Researcher: How does an antibody grip a surface where acidic side chains and arginines are mixed with small hydrophobic patches and exposed backbone? That is the problem at this site on a bacterial GCN5-related N-acetyltransferase.

The target is: MTVIRRFESGDLLGVLRLCEAEGWPSFPADPPRAMRILTAPGVTTVVAVDDGAVIGFAELFSDGHLQAYLANLVVAADERGSGIGRRLVGEALRLAGGERIDVLSTEEAIGFYRSLPHTDKPGFRIYPFHEGP

The starting Fv is: VH: DVQLQESGPSLVKPSQTLSLTCSVTGDSITDDSWSWIRKFPGNRLEYMGFVHNPENIYYNPSLKSRISITRDTSKNQYYLDLNSVTTEDTATYYCANRSGRYWGQGTLVTVSA VL: DIVLTQSPATLSVTPGNSVSLSCRASQSVSMDVHWYQQKSHESPRLLIKYTNVLASGIPSRFSGSGSGTDFTLSINSVETEDFGMYFCQQRRERPKTFGGGTKLEIK

Co-folded model of the target and the binder:
């Protein structure tokens, strides 16, 4: 049975494993920083857990009332296609509050987001002015 | 407690369709994805595919569209159909949930003239 | 398909001793390896998830390690109930594939 719940400190290694498997080095490279990010004020982080194994997580920024941004959504490769991504997004929004979620999708995830109630929006990733891409 | 049980014929003739049922108790089949795995003589295991719902189905390419996996939520059952069987399809067939936590007891299907 | 090669094919051990079983993948599977035990006339039993997460109800004498292409199942102080077949499974890429198994038998 898969449980969707708030992230706890004991889940960190499982979250890092998911990030490594997807080629996302930022969290595995600095686990203390990853903990600070995932538990920061205004951040709602949820995990999907099956029999002690973290098989997915979502990280959501929210103002608590109107707007949210989905910063991360990862589901273990072997668990995709079984509704866990939808459950993670739904629970994250329920806990965080808000009326809508914005996200910047990878090419691989477009089909998933199009399966949710949505409108397409153009998006940008803007870097600090002294650093560039 | 979740329990799975395979049922179906133990003997199938070549060229026929092998049809198996997995009955699930203790959980609704809508809450998970459901797999078929087979074990050949000589202990080789092969993952055959899964069904989650009609839009989320996977089949191992090695089975070349001979395979169909379907479900019936009103009966809490899911099914394997394997067409055009040969003696090489002789195996013990298992149903299992996607994570591999729950397995049926397995049913030996022999394909023989 | 990703090929998993398990070694040794057979491992004879006296109860009380510790053993390690090897599983090698033909390409990186990150940590996406599960381990199963199967005794004669039984269905497979999930032991380890994602390389090193012990499944519910599995004794702590079982543990797993590895990453990438090389994985190990360890049994500390083998008990008589542990004899049987052990299979690794990769779950990184479809189709999910299994190793050929290691038979653990009494010496």

Modeller: Structures here are computed rather than measured, as is every verdict on binding. Numbering is sequential along each chain. Binder residues carry VH or VL; the others are the target's.

Researcher: What does the first round, VH R98G/VL R92V, do in the two CDR3 loops?

Modeller: It ranks far worse than the start. VH R98 originally hydrogen-bonds to the backbone of D78 and R80, while VL R92 bonds to the A21 backbone and forms a salt bridge with E22. The variant cannot be placed reliably, and neither edit can be blamed alone.

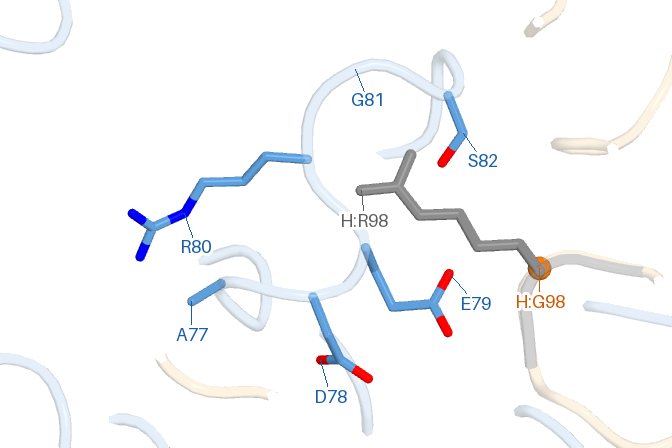
VH R98G is overlaid on the earlier pose near D78, E79 and R80, with the old side chain gray, the new orange and target residues blue. These views use one predicted model apiece and draw its polar contacts as dashes; the text follows the consensus of the predictions, so the two can differ.

Researcher: And VH S33L/VL R92H, which brings in CDR-H1?

Modeller: This is expected to be a much weaker binder. VH S33 only grazes G81 and S82 beforehand, and without a trustworthy pose, the new side chains' contacts are unknown.

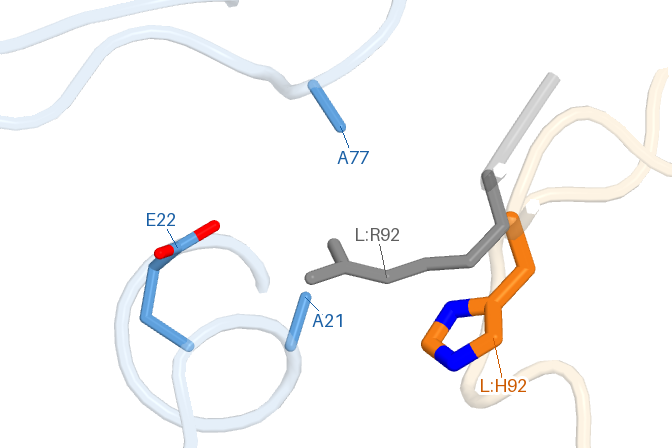
VL R92H is shown with A21, E22 and A77.

Researcher: What about two aromatics, VH N56Y/R98W?

Modeller: They rank far worse. VH N56, in CDR-H2, originally rests against G81. Bulky rings may fit poorly along this loop, but the variant's placement is too uncertain to tell.

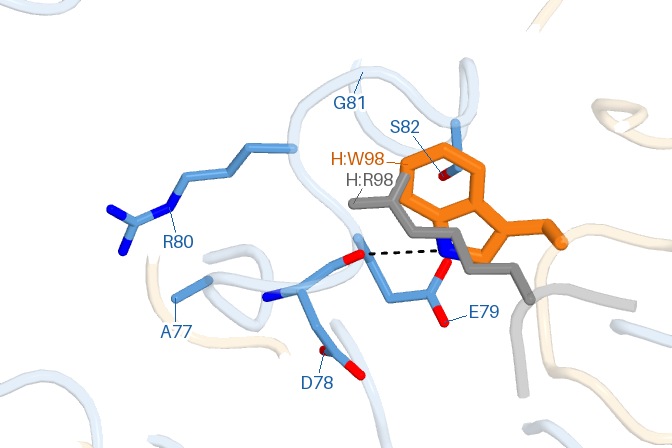
VH R98W is shown beside the stretch from A77 to S82.

Researcher: Suppose the charge is reversed with VH R98E alone?

Modeller: Predicted binding is about unchanged, and the start stays in place. Glutamate gives up the backbone bonds and merely brushes D78. New salt bridges, VH R101 to D51 and VL D32 to R17, may compensate, so arginine here appears replaceable.

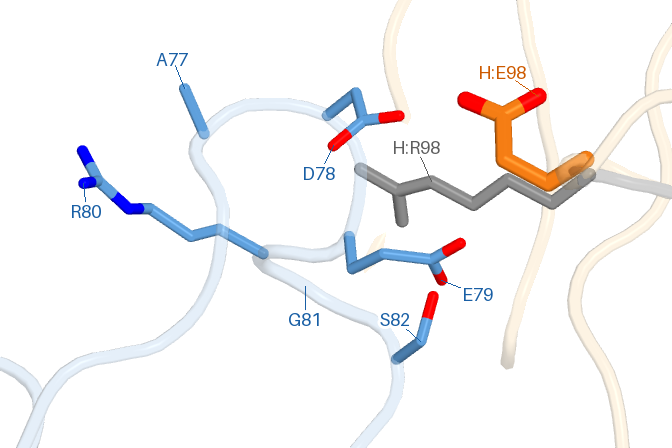
VH R98E appears with D78, E79 and R80.

Researcher: How does VL Y50E/A55V fare in CDR-L2?

Modeller: It ranks worse. VL Y50 lies against R17, A53, I55 and A76 and hydrogen-bonds to D78. The variant adopts another pose, with the glutamate against S82 and the valine lacking the alanine's light touch on D51. Trading a ring for an acid near D78 plausibly hurts, though the pair doesn't isolate that.

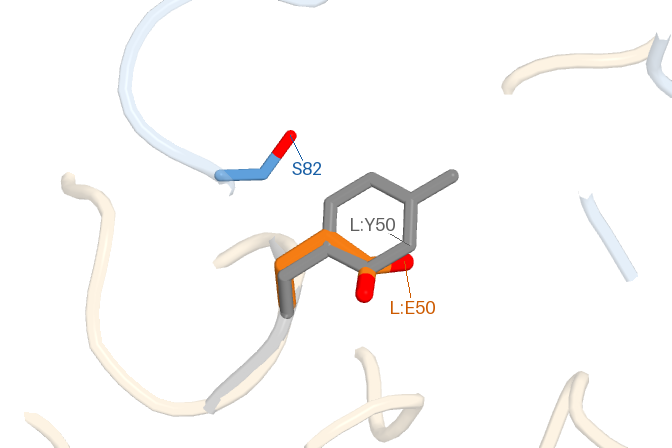
VL Y50E is shown near S82, with the old binder overlaid on the new pose.

Researcher: What does VL R92M do by itself?

Modeller: It is predicted to diminish binding sharply. Methionine only skims A21 and A77, replacing neither the E22 salt bridge nor the A21 backbone bond. The starting design seems to depend on arginine's polar tip here.

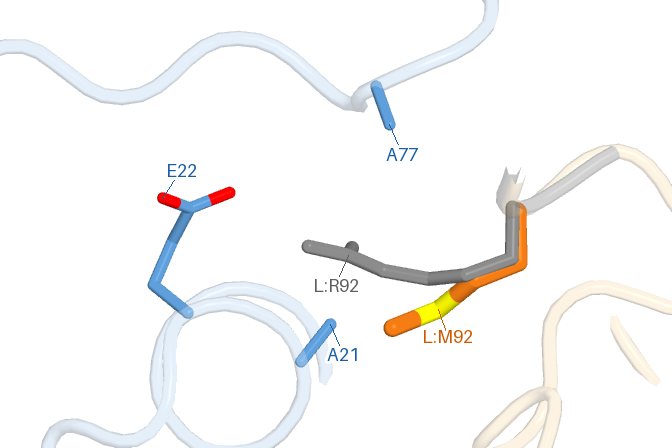
VL R92M appears beside A21, E22 and A77.

Researcher: And VH F50I, in CDR-H2?

Modeller: That ranks far worse. The phenylalanine hardly reaches R80 and G81, and isoleucine makes no lasting contact. VH H52 also loses its bond to the S82 backbone. The ring may support its neighbours, but direct contacts don't explain so large a drop.

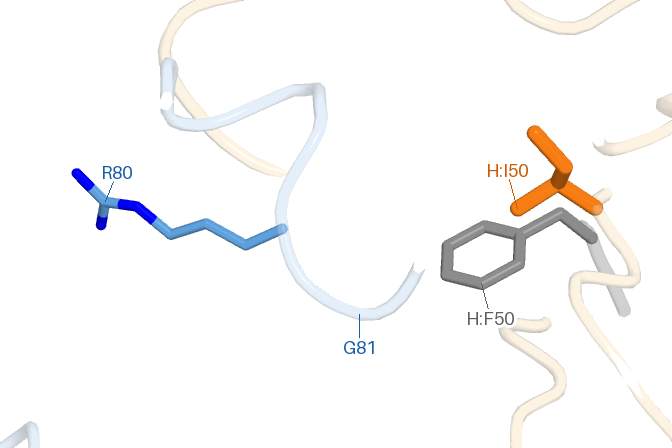
VH F50I is shown with R80 and G81.

Researcher: What happens with VL D32Y, in CDR-L1?

Modeller: It is predicted to boost binding and becomes the best design so far. Aspartate has no stable contact, whereas tyrosine nestles against A21, A76, A77 and D78, hydrogen-bonding to E22 and the A77 backbone. The small alanines probably leave room for a ring with a polar tip. VL M31 also gains contact with L18 and A21, although VL R92 loses its A21 bond.

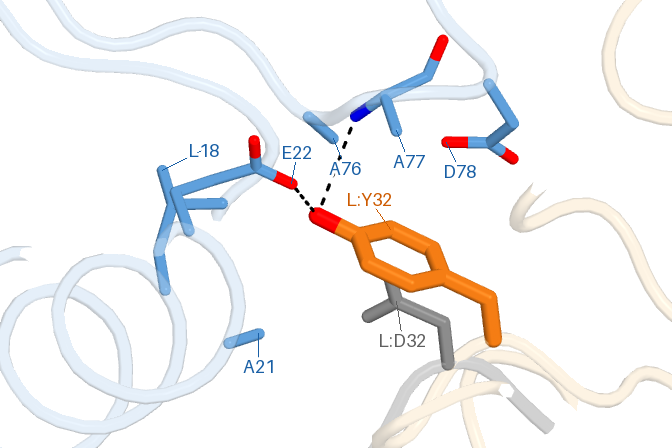
VL D32Y is shown among A21, E22, A76, A77 and D78.

Researcher: With that tyrosine carried forward, what about VL Y50F/R91Q?

Modeller: A much weaker binder is expected. Phenylalanine still covers A53 and I55 but lacks the hydroxyl that bonds to D78. In CDR-L3, glutamine bonds to E79 and the A77 backbone but forfeits the salt bridge to D78. Losing both polar links to that aspartate is the likely cost.

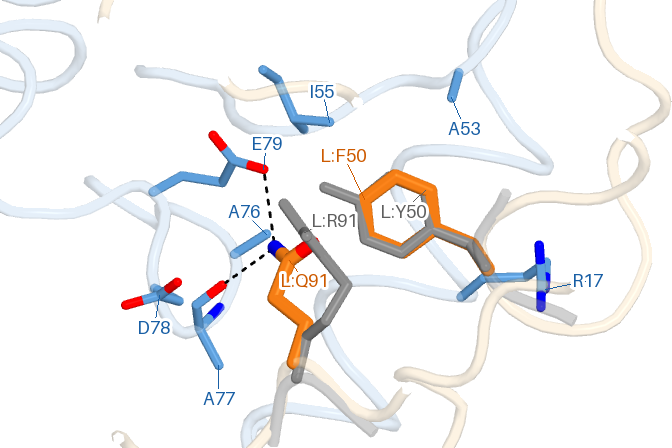
VL Y50F/R91Q appears with A53, I55, A77, D78 and E79.

Researcher: And VL M31F, in CDR-L1?

Modeller: It ranks level with the best design so far and isn't kept. Either side chain lies against R17, L18 and A21, so the ring seems to add nothing on this helix face.

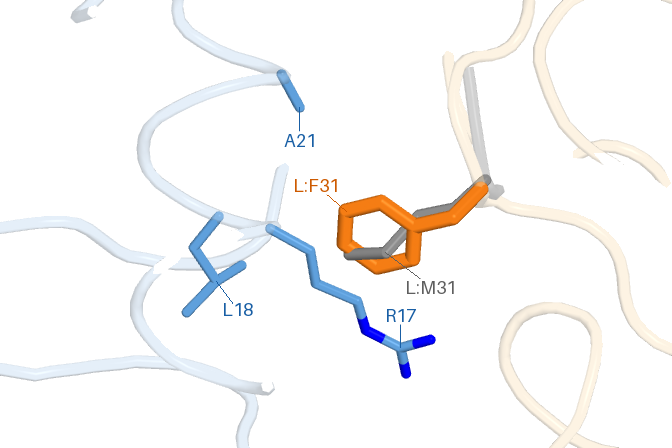
VL M31F is shown beside R17, L18 and A21.

Researcher: What if it comes with a CDR-L2 edit, as VL M31F/N52D?

Modeller: Predicted binding again holds steady, and neither is adopted. Phenylalanine covers the same patch, while the hydrogen bond from VL N52 to R17 becomes a salt bridge. The cost of stripping water from the charges may offset their attraction.

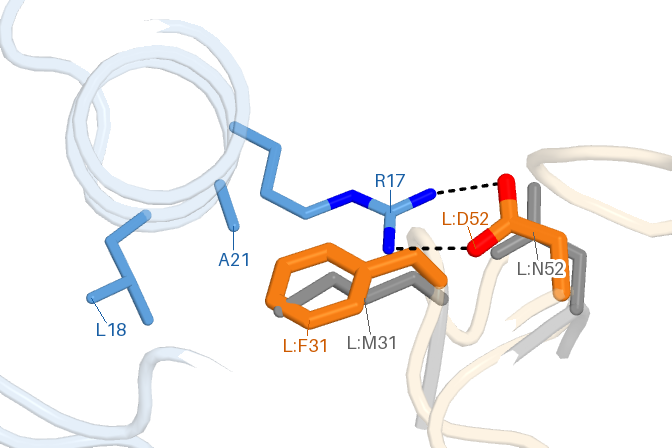
VL M31F/N52D appears with R17, L18 and A21.

Researcher: How about VH H52E/VL R92N?

Modeller: This round ranks worse. VH H52, in CDR-H2, bonds to the S82 backbone and leans on S82 and G83, while glutamate scarcely reaches that loop. At VL 92, both old and new residues now just brush A77. That suggests the histidine is the greater loss, without proving it.

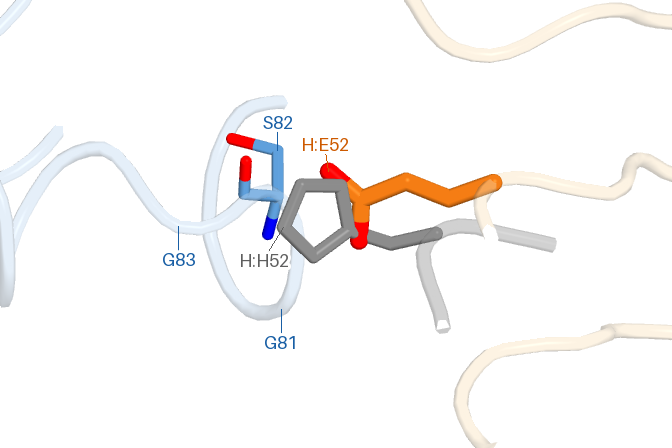
VH H52E is shown with G81, S82 and G83.

Researcher: What comes of VL S56G/R94L, in CDR-L2 and CDR-L3?

Modeller: The ranking hardly moves, so the pair is left behind. VL 56 bonds to D51 through its own backbone, which glycine preserves. Leucine drops the bond from VL R94 to the R80 backbone, apparently at little cost.

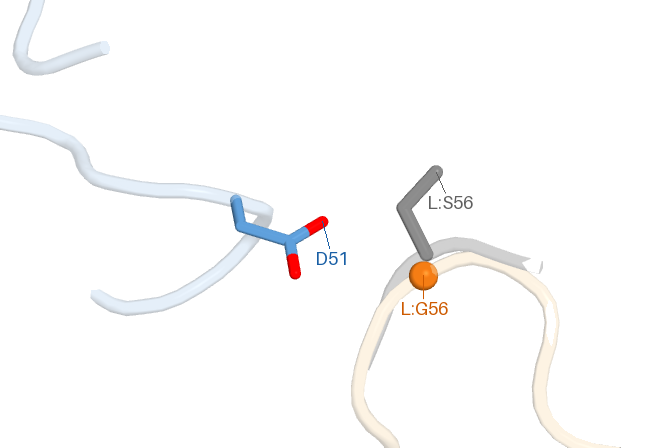
VL S56G is shown next to D51.

Researcher: And VL Y32Q?

Modeller: Binding is predicted to fall steeply. Glutamine hydrogen-bonds to D78, but the ring's packing and its bonds to E22 and A77 disappear, and VL M31 loses L18 and A21. Hydrogen-bonding ability alone seems insufficient here.

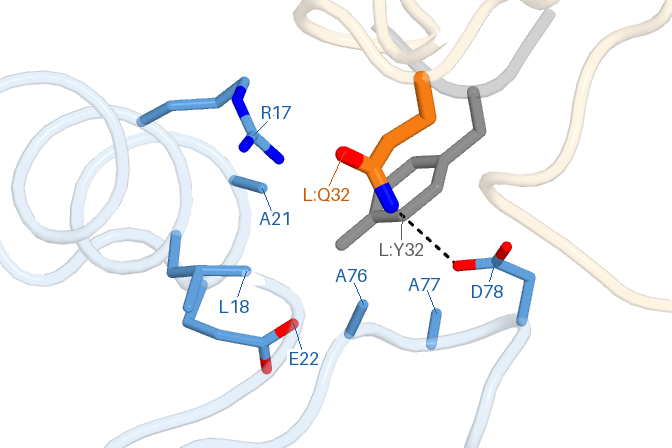
VL Y32Q appears among A21, E22, A76, A77 and D78.

Researcher: What about VL V53I/A55S, in CDR-L2?

Modeller: It ranks better, and both edits join the best design so far. Isoleucine sits on A53 as valine does, while serine turns a glancing contact with D51 into a hydrogen bond. VL K49 loses its salt bridge to D50. The added hydroxyl or fuller hydrophobic contact could explain the gain; their shares are unresolved.

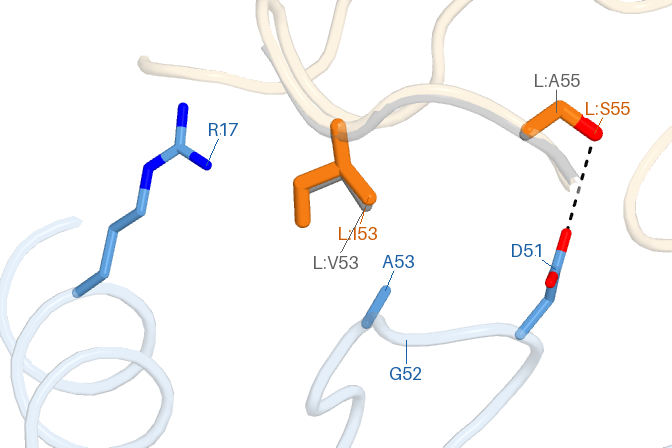
VL V53I/A55S is shown with D51, G52 and A53.

Researcher: How does VL M31F behave on this background?

Modeller: It is expected to bind about equally well, so methionine stays. The ring meets R17, L18 and A21 as before. VL Y32 loses its A21 contact and E22 bond, while VH S33 gains a bond to S82.

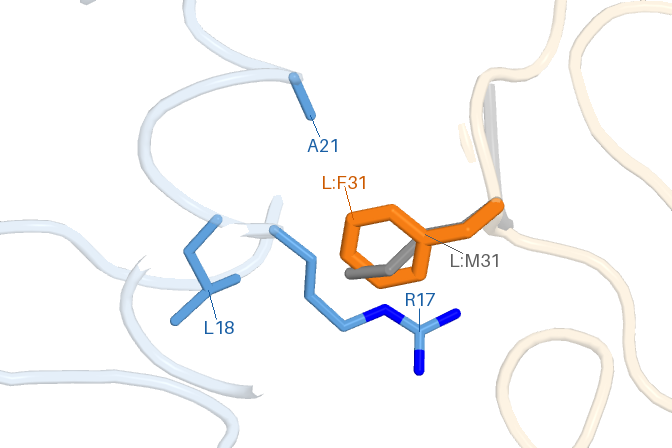
VL M31F appears alongside R17, L18 and A21.

Researcher: And VL I53F?

Modeller: That is predicted to diminish binding. Phenylalanine reaches G52 as well as A53, but the framework residue VL K49 no longer rests on D51. The ring may crowd this turn.

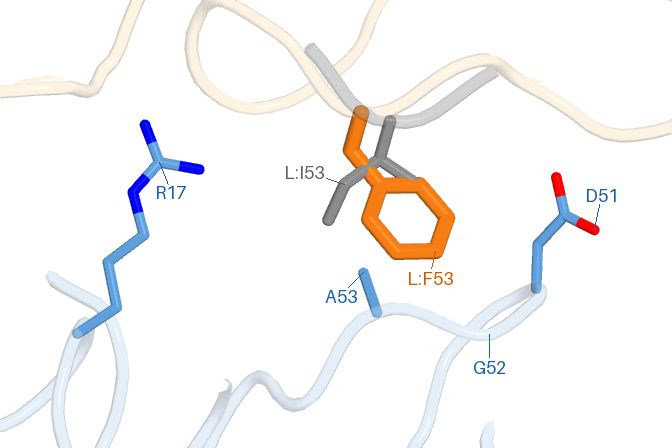
VL I53F is shown near D51, G52 and A53.

Researcher: Which design is best overall?

Modeller: The one carrying VL D32Y/V53I/A55S, which ranks far better than the start and has a confidently predicted interface.

Its sequence is: VH: DVQLQESGPSLVKPSQTLSLTCSVTGDSITDDSWSWIRKFPGNRLEYMGFVHNPENIYYNPSLKSRISITRDTSKNQYYLDLNSVTTEDTATYYCANRSGRYWGQGTLVTVSA VL: DIVLTQSPATLSVTPGNSVSLSCRASQSVSMYVHWYQQKSHESPRLLIKYTNILSSGIPSRFSGSGSGTDFTLSINSVETEDFGMYFCQQRRERPKTFGGGTKLEIK

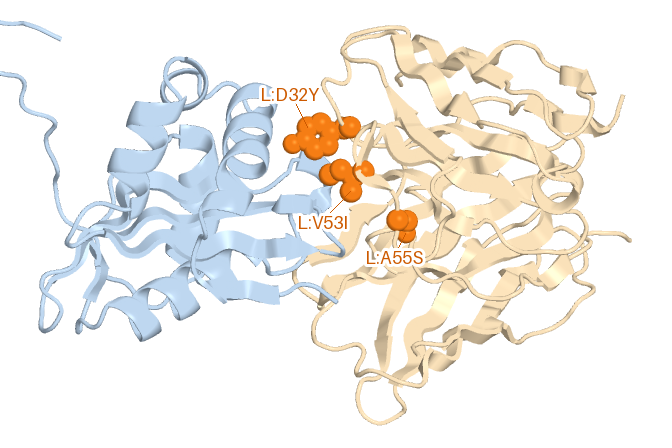
The final complex shows the target in pale blue and the binder in pale orange, with VL D32Y/V53I/A55S as orange spheres.

Researcher: So what does this target want from a binder?

Modeller: The predictions favor an interface carried mainly by VL. Tyrosine at VL 32 covers the alanine patch and bonds to E22, while VL Y50 and VL R91 offer D78 a hydroxyl and a positive charge. Isoleucine at VL 53 together with serine at VL 55 suits A53 and D51, and VL 31 accepts either methionine or phenylalanine. The predictions also favor keeping VH F50, probably VH H52, and VL R92, whose value is clearest before VL Y32 arrives. They argue against aspartate or glutamine at VL 32, phenylalanine at VL 53, and removing both of D78's polar partners.